Side-chain recognition between a minibinder and a Streptomyces methyltransferase

The target, a SAM-dependent methyltransferase from Streptomyces shenzhenensis: MNSKGKHAKPLGAEVVGIDGSATLLSHARERLGDRAELRMHDAEKPLDFVDDASFDGVVCALTLHHIADRPRLLGELRRVLRPGGWLLVSTTHPTADWRRFGGSYYADDWVDLPLAGGPLAIHYRRMSLETFLNELLAGGFMLEGLIEPRPTSVLRELDETAYNKLRQAPCFLAVRLLRP

The starting 74-residue minibinder: MLLRVYDEDEPPPGRRFLFFFRIGDIRLRYSEDPDDPDILVIEVTEDGIVITIEVPRDPFGFGGIVLIRRRDDD

Co-folded model of the target and the binder:
Amino acid sequence: MNSKGKHAKPLGAEVVGIDGSATLLSHARERLGDRAELRMHDAEKPLDFVDDASFDGVVCALTLHHIADRPRLLGELRRVLRPGGWLLVSTTHPTADWRRFGGSYYADDWVDLPLAGGPLAIHYRRMSLETFLNELLAGGFMLEGLIEPRPTSVLRELDETAYNKLRQAPCFLAVRLLRP
Amino acid sequence: MLLRVYDEDEPPPGRRFLFFFRIGDIRLRYSEDPDDPDILVIEVTEDGIVITIEVPRDPFGFGGIVLIRRRDDD
Repeated sequence: MNSKGKHAKPLGAEVVGIDGSATLLSHARERLGDRAELRMHDAEKPLDFVDDASFDGVVCALTLHHIADRPRLLGELRRVLRPGGWLLVSTTHPTADWRRFGGSYYADDWVDLPLAGGPLAIHYRRMSLETFLNELLAGGFMLEGLIEPRPTSVLRELDETAYNKLRQAPCFLAVRLLRP
Repeated sequence: MLLRVYDEDEPPPGRRFLFFFRIGDIRLRYSEDPDDPDILVIEVTEDGIVITIEVPRDPFGFGGIVLIRRRDDD
């Protein structure tokens, strides 16, 4: 064995996905091979099926703004991570939320974004950048990096108006954190 | 949420990325699924493993939480 299959390894990681949507889970009921496990679980509740210090990394993508008790969730994410483990958080950018909803940038309230003129709305909580970062730090994490992504030329091809807007102000925020 | 996991030697399907960035060893790519424009694809690459998280595009979806650990045979 070498160059191609020097160490013919299966995927080197176990992955557990957590989704609170029963509707989405009903469409993706089968396990994705031996590589991933998908669980329906309310993120507002403890991750009681996960042992302390049993994971190396956590991705929390586009989730925190839907959570009422973020300190408790962050405590759970810290609990399940081994020391030296990493946390990646991706969320909407506070300035993008501020541009969308107006009022005070410092508002810390629940908002509803109406969907396509219908009665349905997304319910989530605004937060300033300082609230976002300080909650993560208070959760016992150390900040290793922060990025405000810029759009690629692909977006220009698909929607030039959006591209021009997003070149001037971010819509996403991502941070990498360390569990000491 | 639909998860897909790839080895770095088994590349994911070709995707066009609307956003791309890196924080340390972790690469994060945001794309739009060309077969379903109502799906946002978040692609995370870490230590030879590619994880693809497909979520309904705003305003219809929740993101997700993904827990990752190395297999014991290191």

The site was built largely from target strands. A binder strand spanning positions 65 to 70 formed backbone hydrogen bonds with target E14 to I18 and D56 to V59. Binder positions 18 to 23 ran along a mostly nonpolar surface including target I147, P149, F172 and A174, with W86 and R176 at one end. All structures and binding effects described here were computed from models rather than measured.

As a variant of the starting design, the mutant with E to W at position 46 was predicted to be a far stronger binder. The glutamate had rested against target W86; the tryptophan kept that contact and reached target D56, while binder D25 gained a salt bridge to target R176. A broad ring probably suited this aromatic neighbor better than a carboxylate did. The mutant became the best design so far.

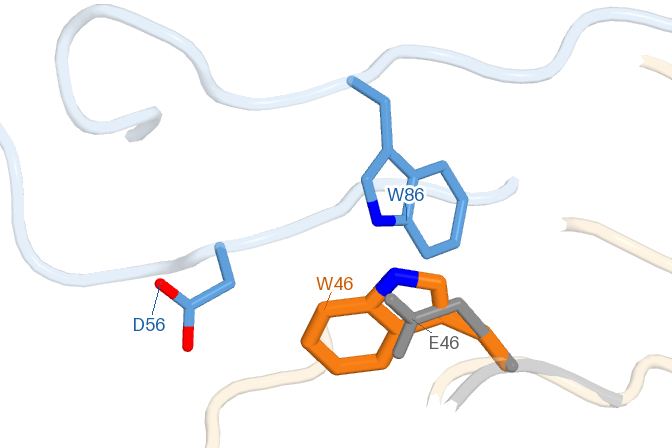
E to W at position 46 beside target D56 and W86, with the old side chain gray, the new one orange and target residues blue. The close-ups each come from a single predicted structure, whose polar contacts are dashed; only those that persist from model to model count as bonds in the text.

The combination of E to L at position 10, P to S at 56, F to Y at 60 and F to V at 62 had essentially no predicted effect and was not kept. Binder Y60 hydrogen-bonded to target D97 and lay against R100, F101, L113 and Y124, but V62 lost firm contact with target T63. Positions 10 and 56 had no lasting contacts. Gains and losses may have cancelled.

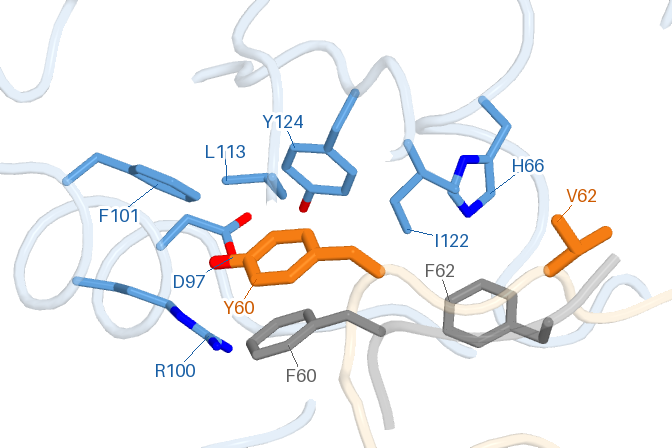
F to Y at position 60 and F to V at 62, with target H66, D97, R100, F101 and Y124.

D to I at position 25 probably left the binder holding the target less tightly. The aspartate had formed a salt bridge with target R176, whereas isoleucine only grazed target W86. The lost charge pair was the likely cost, and aspartate stayed.

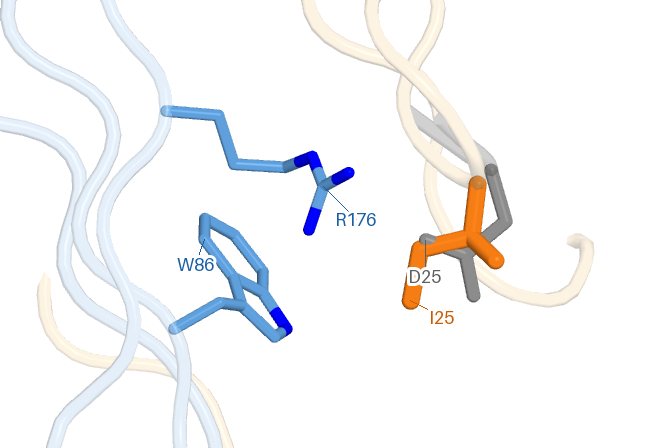
D to I at position 25, with target W86 and R176.

The mutant with R to D at position 71 was predicted to be an equally effective binder and was set aside. Arginine had paired with target E14 but also lay near the like-charged target R35. Aspartate gave up both, hydrogen-bonded to the backbone of target A13 and preserved the backbone bond to G12. An attraction and a repulsion may have disappeared together.

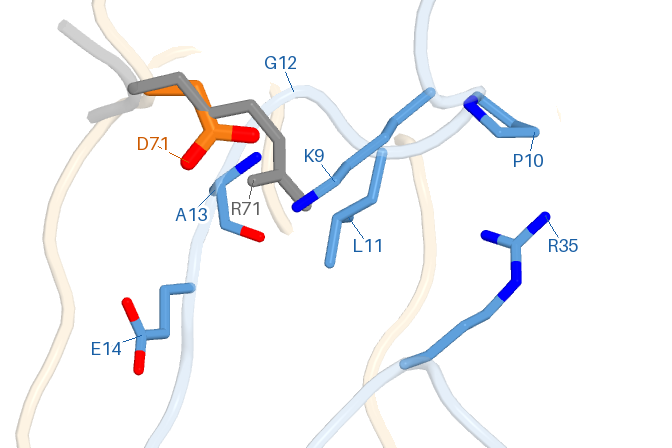
R to D at position 71, with target G12, A13, E14 and R35.

The computed effect of I to V at position 68 was negligible, and isoleucine was retained. The shorter side chain no longer reached target W86, but the backbone bonds to target D56 and G57 survived. Strand pairing seemed to matter more here than the extra carbon.

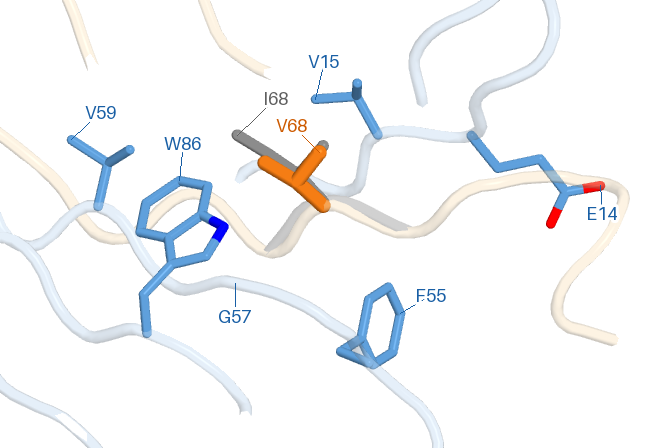
I to V at position 68, with target G57, V59 and W86.

D to R at position 7 was expected to tighten binding, and this mutant became the best design so far. Aspartate had only brushed target L11, while arginine lay against both L11 and K9. Elsewhere, binder E10 gained a salt bridge to target R35. The long side chain may have buried enough surface to outweigh the positive charge it brought near K9.

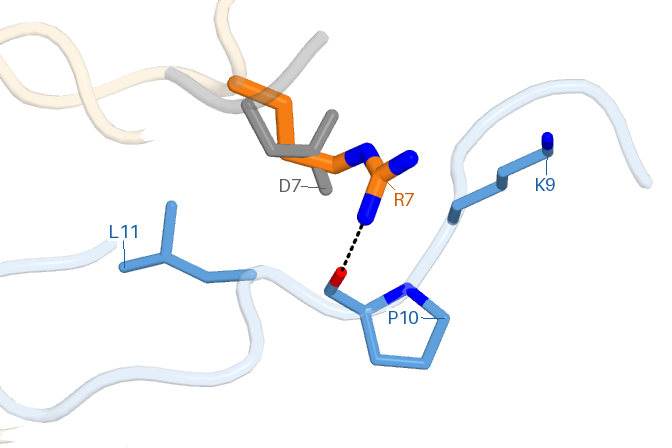
D to R at position 7, with target K9, P10 and L11.

With R to K at position 69, the binder was predicted to be just as effective, so arginine stayed. Lysine lost the salt bridge to target E14 and a hydrogen bond to the backbone of S54, yet kept the strand pairing and its contact with E14 and F55. Those polar side-chain bonds apparently contributed little.

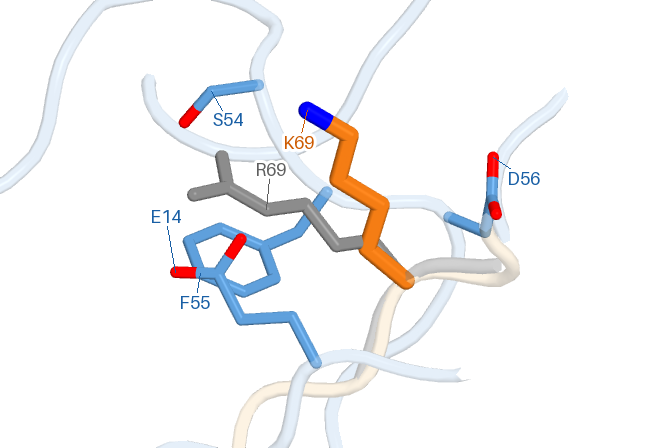
R to K at position 69, with target E14, S54 and F55.

The predicted effect of F to L at position 19 was unfavorable, and the substitution was dropped. Phenylalanine had touched target P149, R150, P151, C171 and F172; leucine no longer reached R150 or C171. A flat ring probably filled this proline-lined surface more completely.

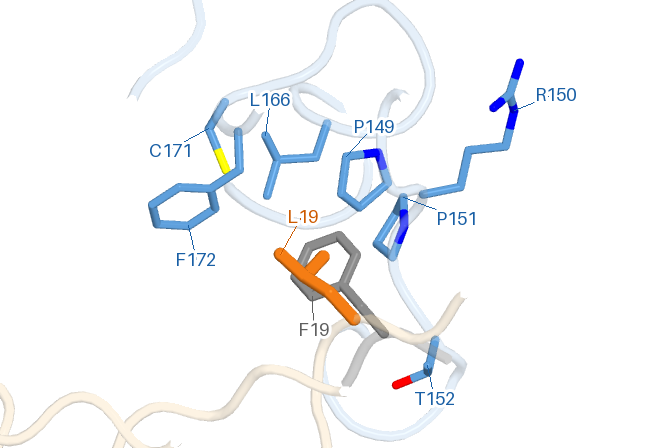
F to L at position 19, with target P149, R150, P151, C171 and F172.

V to S at position 44 was expected to loosen binding, so valine remained. It had sat against target V59 and L88, which serine scarcely reached. A small polar group was presumably a poor partner for these two aliphatic side chains.

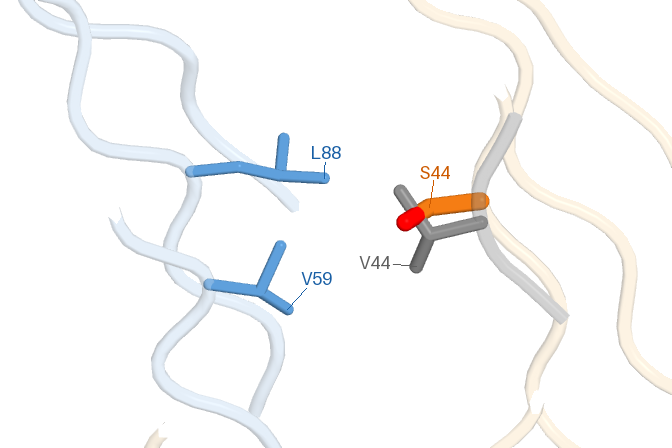
V to S at position 44, with target V59 and L88.

The mutant with G to T at position 63 was modelled as an equally good binder and was not adopted. Glycine had made a backbone hydrogen bond to target L62. Threonine bonded to target G20 instead and touched H66 and I67, suggesting that the loop had found a comparable alternative fit.

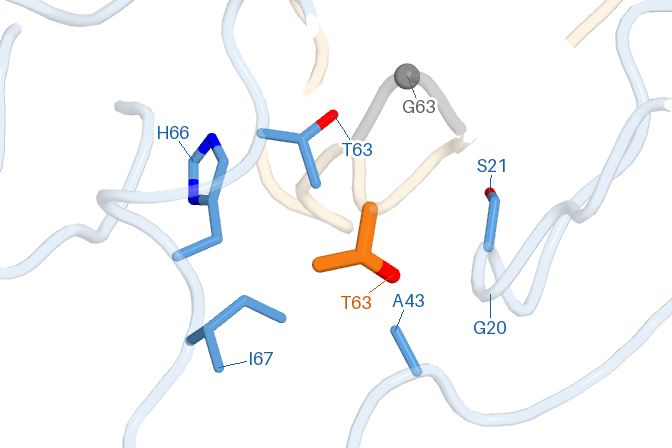
G to T at position 63, with the old binder laid onto the new pose, beside target G20, H66 and I67.

I to M at position 23 had no appreciable predicted effect and was not carried forward. Methionine reproduced the contacts with target G145, I147, A174, V175 and R176, including the backbone bond to R176, and added L146. This patch appeared to accept either nonpolar shape.

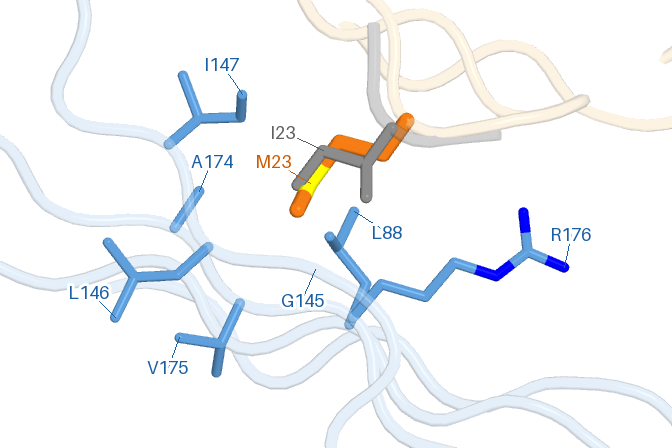
I to M at position 23, with target G145 to I147 and A174 to R176.

L to H at position 18 probably left binding just as tight, and leucine was kept. Both residues hydrogen-bonded to target T152 through the backbone and touched L155, and histidine also reached L158. Its polarity may have offset the wider contact with these leucines.

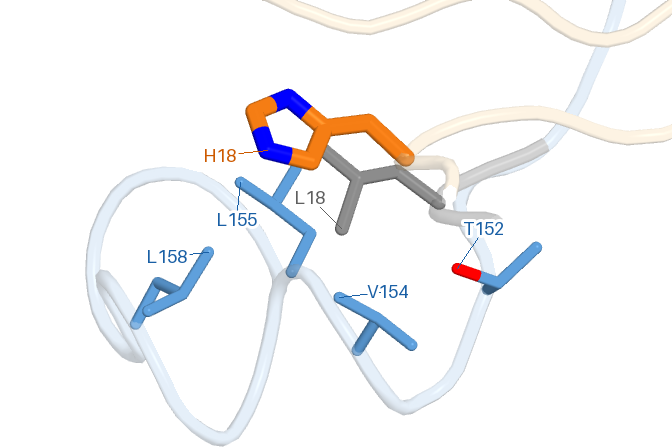
L to H at position 18, with target T152, L155 and L158.

The mutant combining M to R at position 1, F to I at 21, V to I at 55 and R to F at 70 was predicted to be a far weaker binder and was discarded. Position 1 lost its hold on target G17 and D19, position 21 exchanged target A174 for F172, and position 55 drew away from target L62. Position 70 lost a hydrogen bond to the backbone of target G12. The decline could not be assigned to any one substitution.

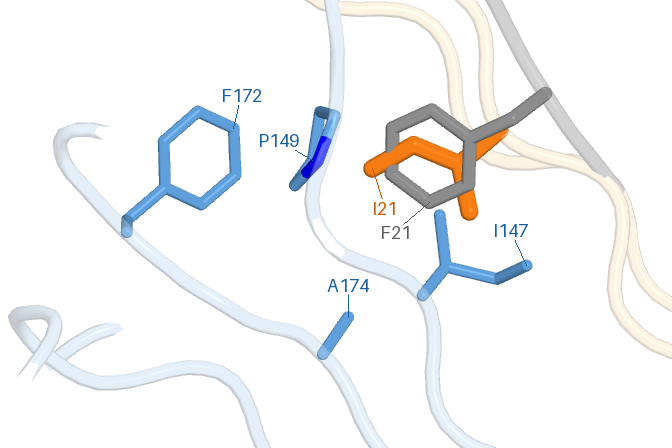
F to I at position 21, with target I147, P149, F172 and A174.

The computed effect of I to T at position 26 was neutral, and isoleucine stayed. Threonine still touched target W86 and replaced a packing contact with target R176 by a hydrogen bond, while binder I23 lost its backbone bond to that arginine. The exchange appeared roughly even.

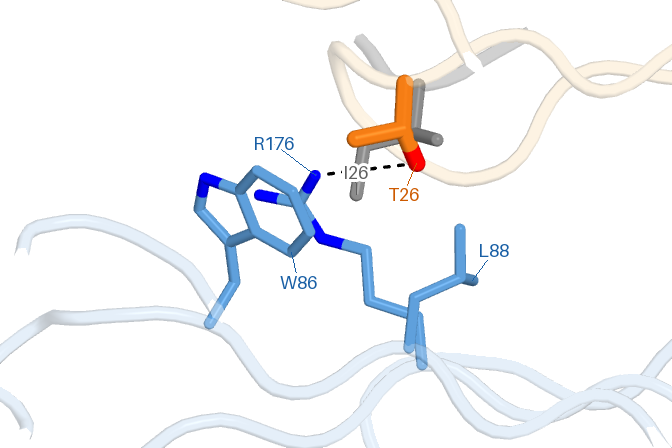
I to T at position 26, with target W86, L88 and R176.

Together, G to D at position 14, L to F at 18, V to L at 55 and R to D at 71 were expected to tighten binding, giving a new best design so far. Binder F18 kept the bonds to target T152 and spread across V154, L155 and L158, where leucine had touched only L155. Binder D14 made no lasting contact, L55 only brushed target A61, and D71 gave up the salt bridge to target E14. The larger nonpolar ring was a plausible contributor, especially as D71 alone had been neutral earlier, but its effect was not isolated.

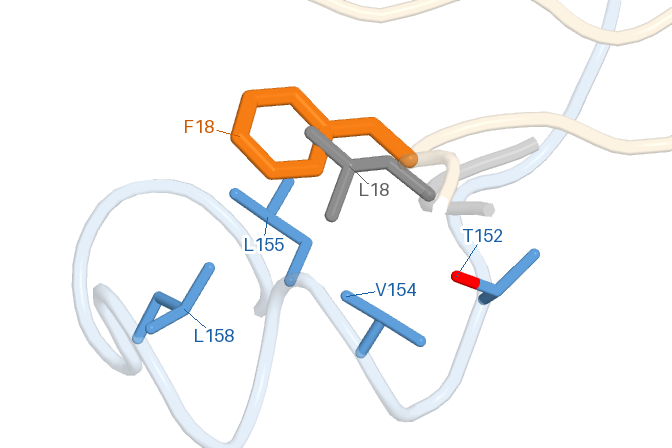
L to F at position 18, with target T152, V154, L155 and L158.

On this new background, R to K at position 69 again gave a binder of about equal predicted strength and was not kept. Lysine lost the side-chain bonds to target E14 and S54 and came near the positive target R82. The surviving backbone pairing with E14 and contact with F55 apparently sufficed.

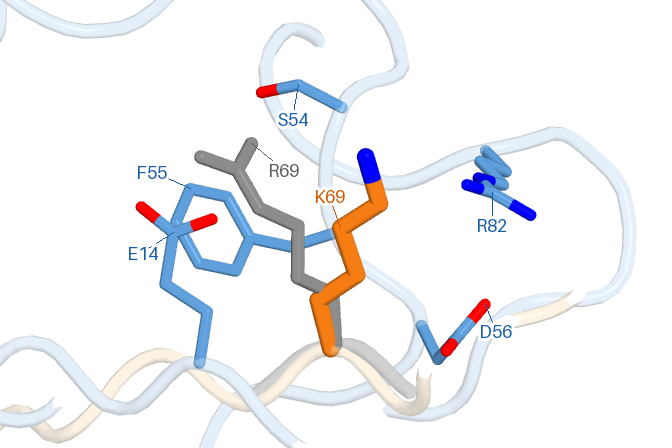
R to K at position 69, with target E14, S54, F55 and R82.

The best design overall carried R7, D14, F18, W46, L55 and D71. It had a confidently modelled interface and was predicted to bind far better than the starting design.

Its sequence: MLLRVYREDEPPPDRRFFFFFRIGDIRLRYSEDPDDPDILVIEVTWDGIVITIELPRDPFGFGGIVLIRRDDDD

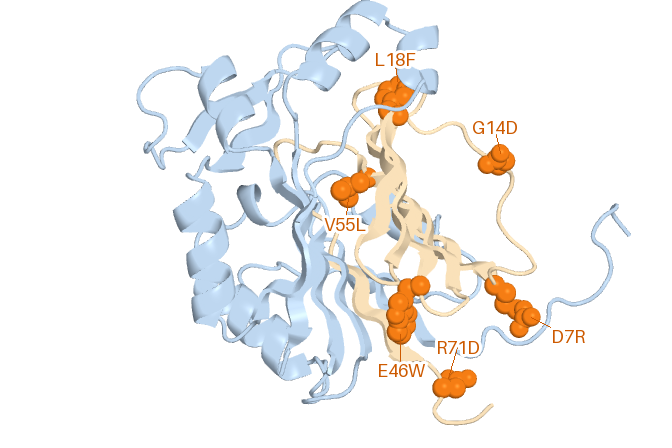
The whole final complex, with the target pale blue, the binder pale orange and side chains that differ from the start as orange spheres.

The predictions favored a binder that paired its strand at positions 65 to 70 with the target's backbone and covered the surrounding nonpolar surfaces. They favored tryptophan at binder position 46 against target W86, phenylalanine at 19 against target P149 and P151, and a nonpolar residue such as valine at 44 against target V59. Aspartate suited position 25 opposite target R176, and the long arginine suited position 7 along target K9 and L11. Phenylalanine at 18, against the target helix bearing V154, L155 and L158, was favored only as part of a group.

Binder positions 23, 26, 63, 68, 69 and 71 tolerated the alternatives tried. The predictions argued against shrinking the ring at 19, placing a small polar residue at 44, removing the charge at 25, or combining the substitutions tried at 1, 21, 55 and 70.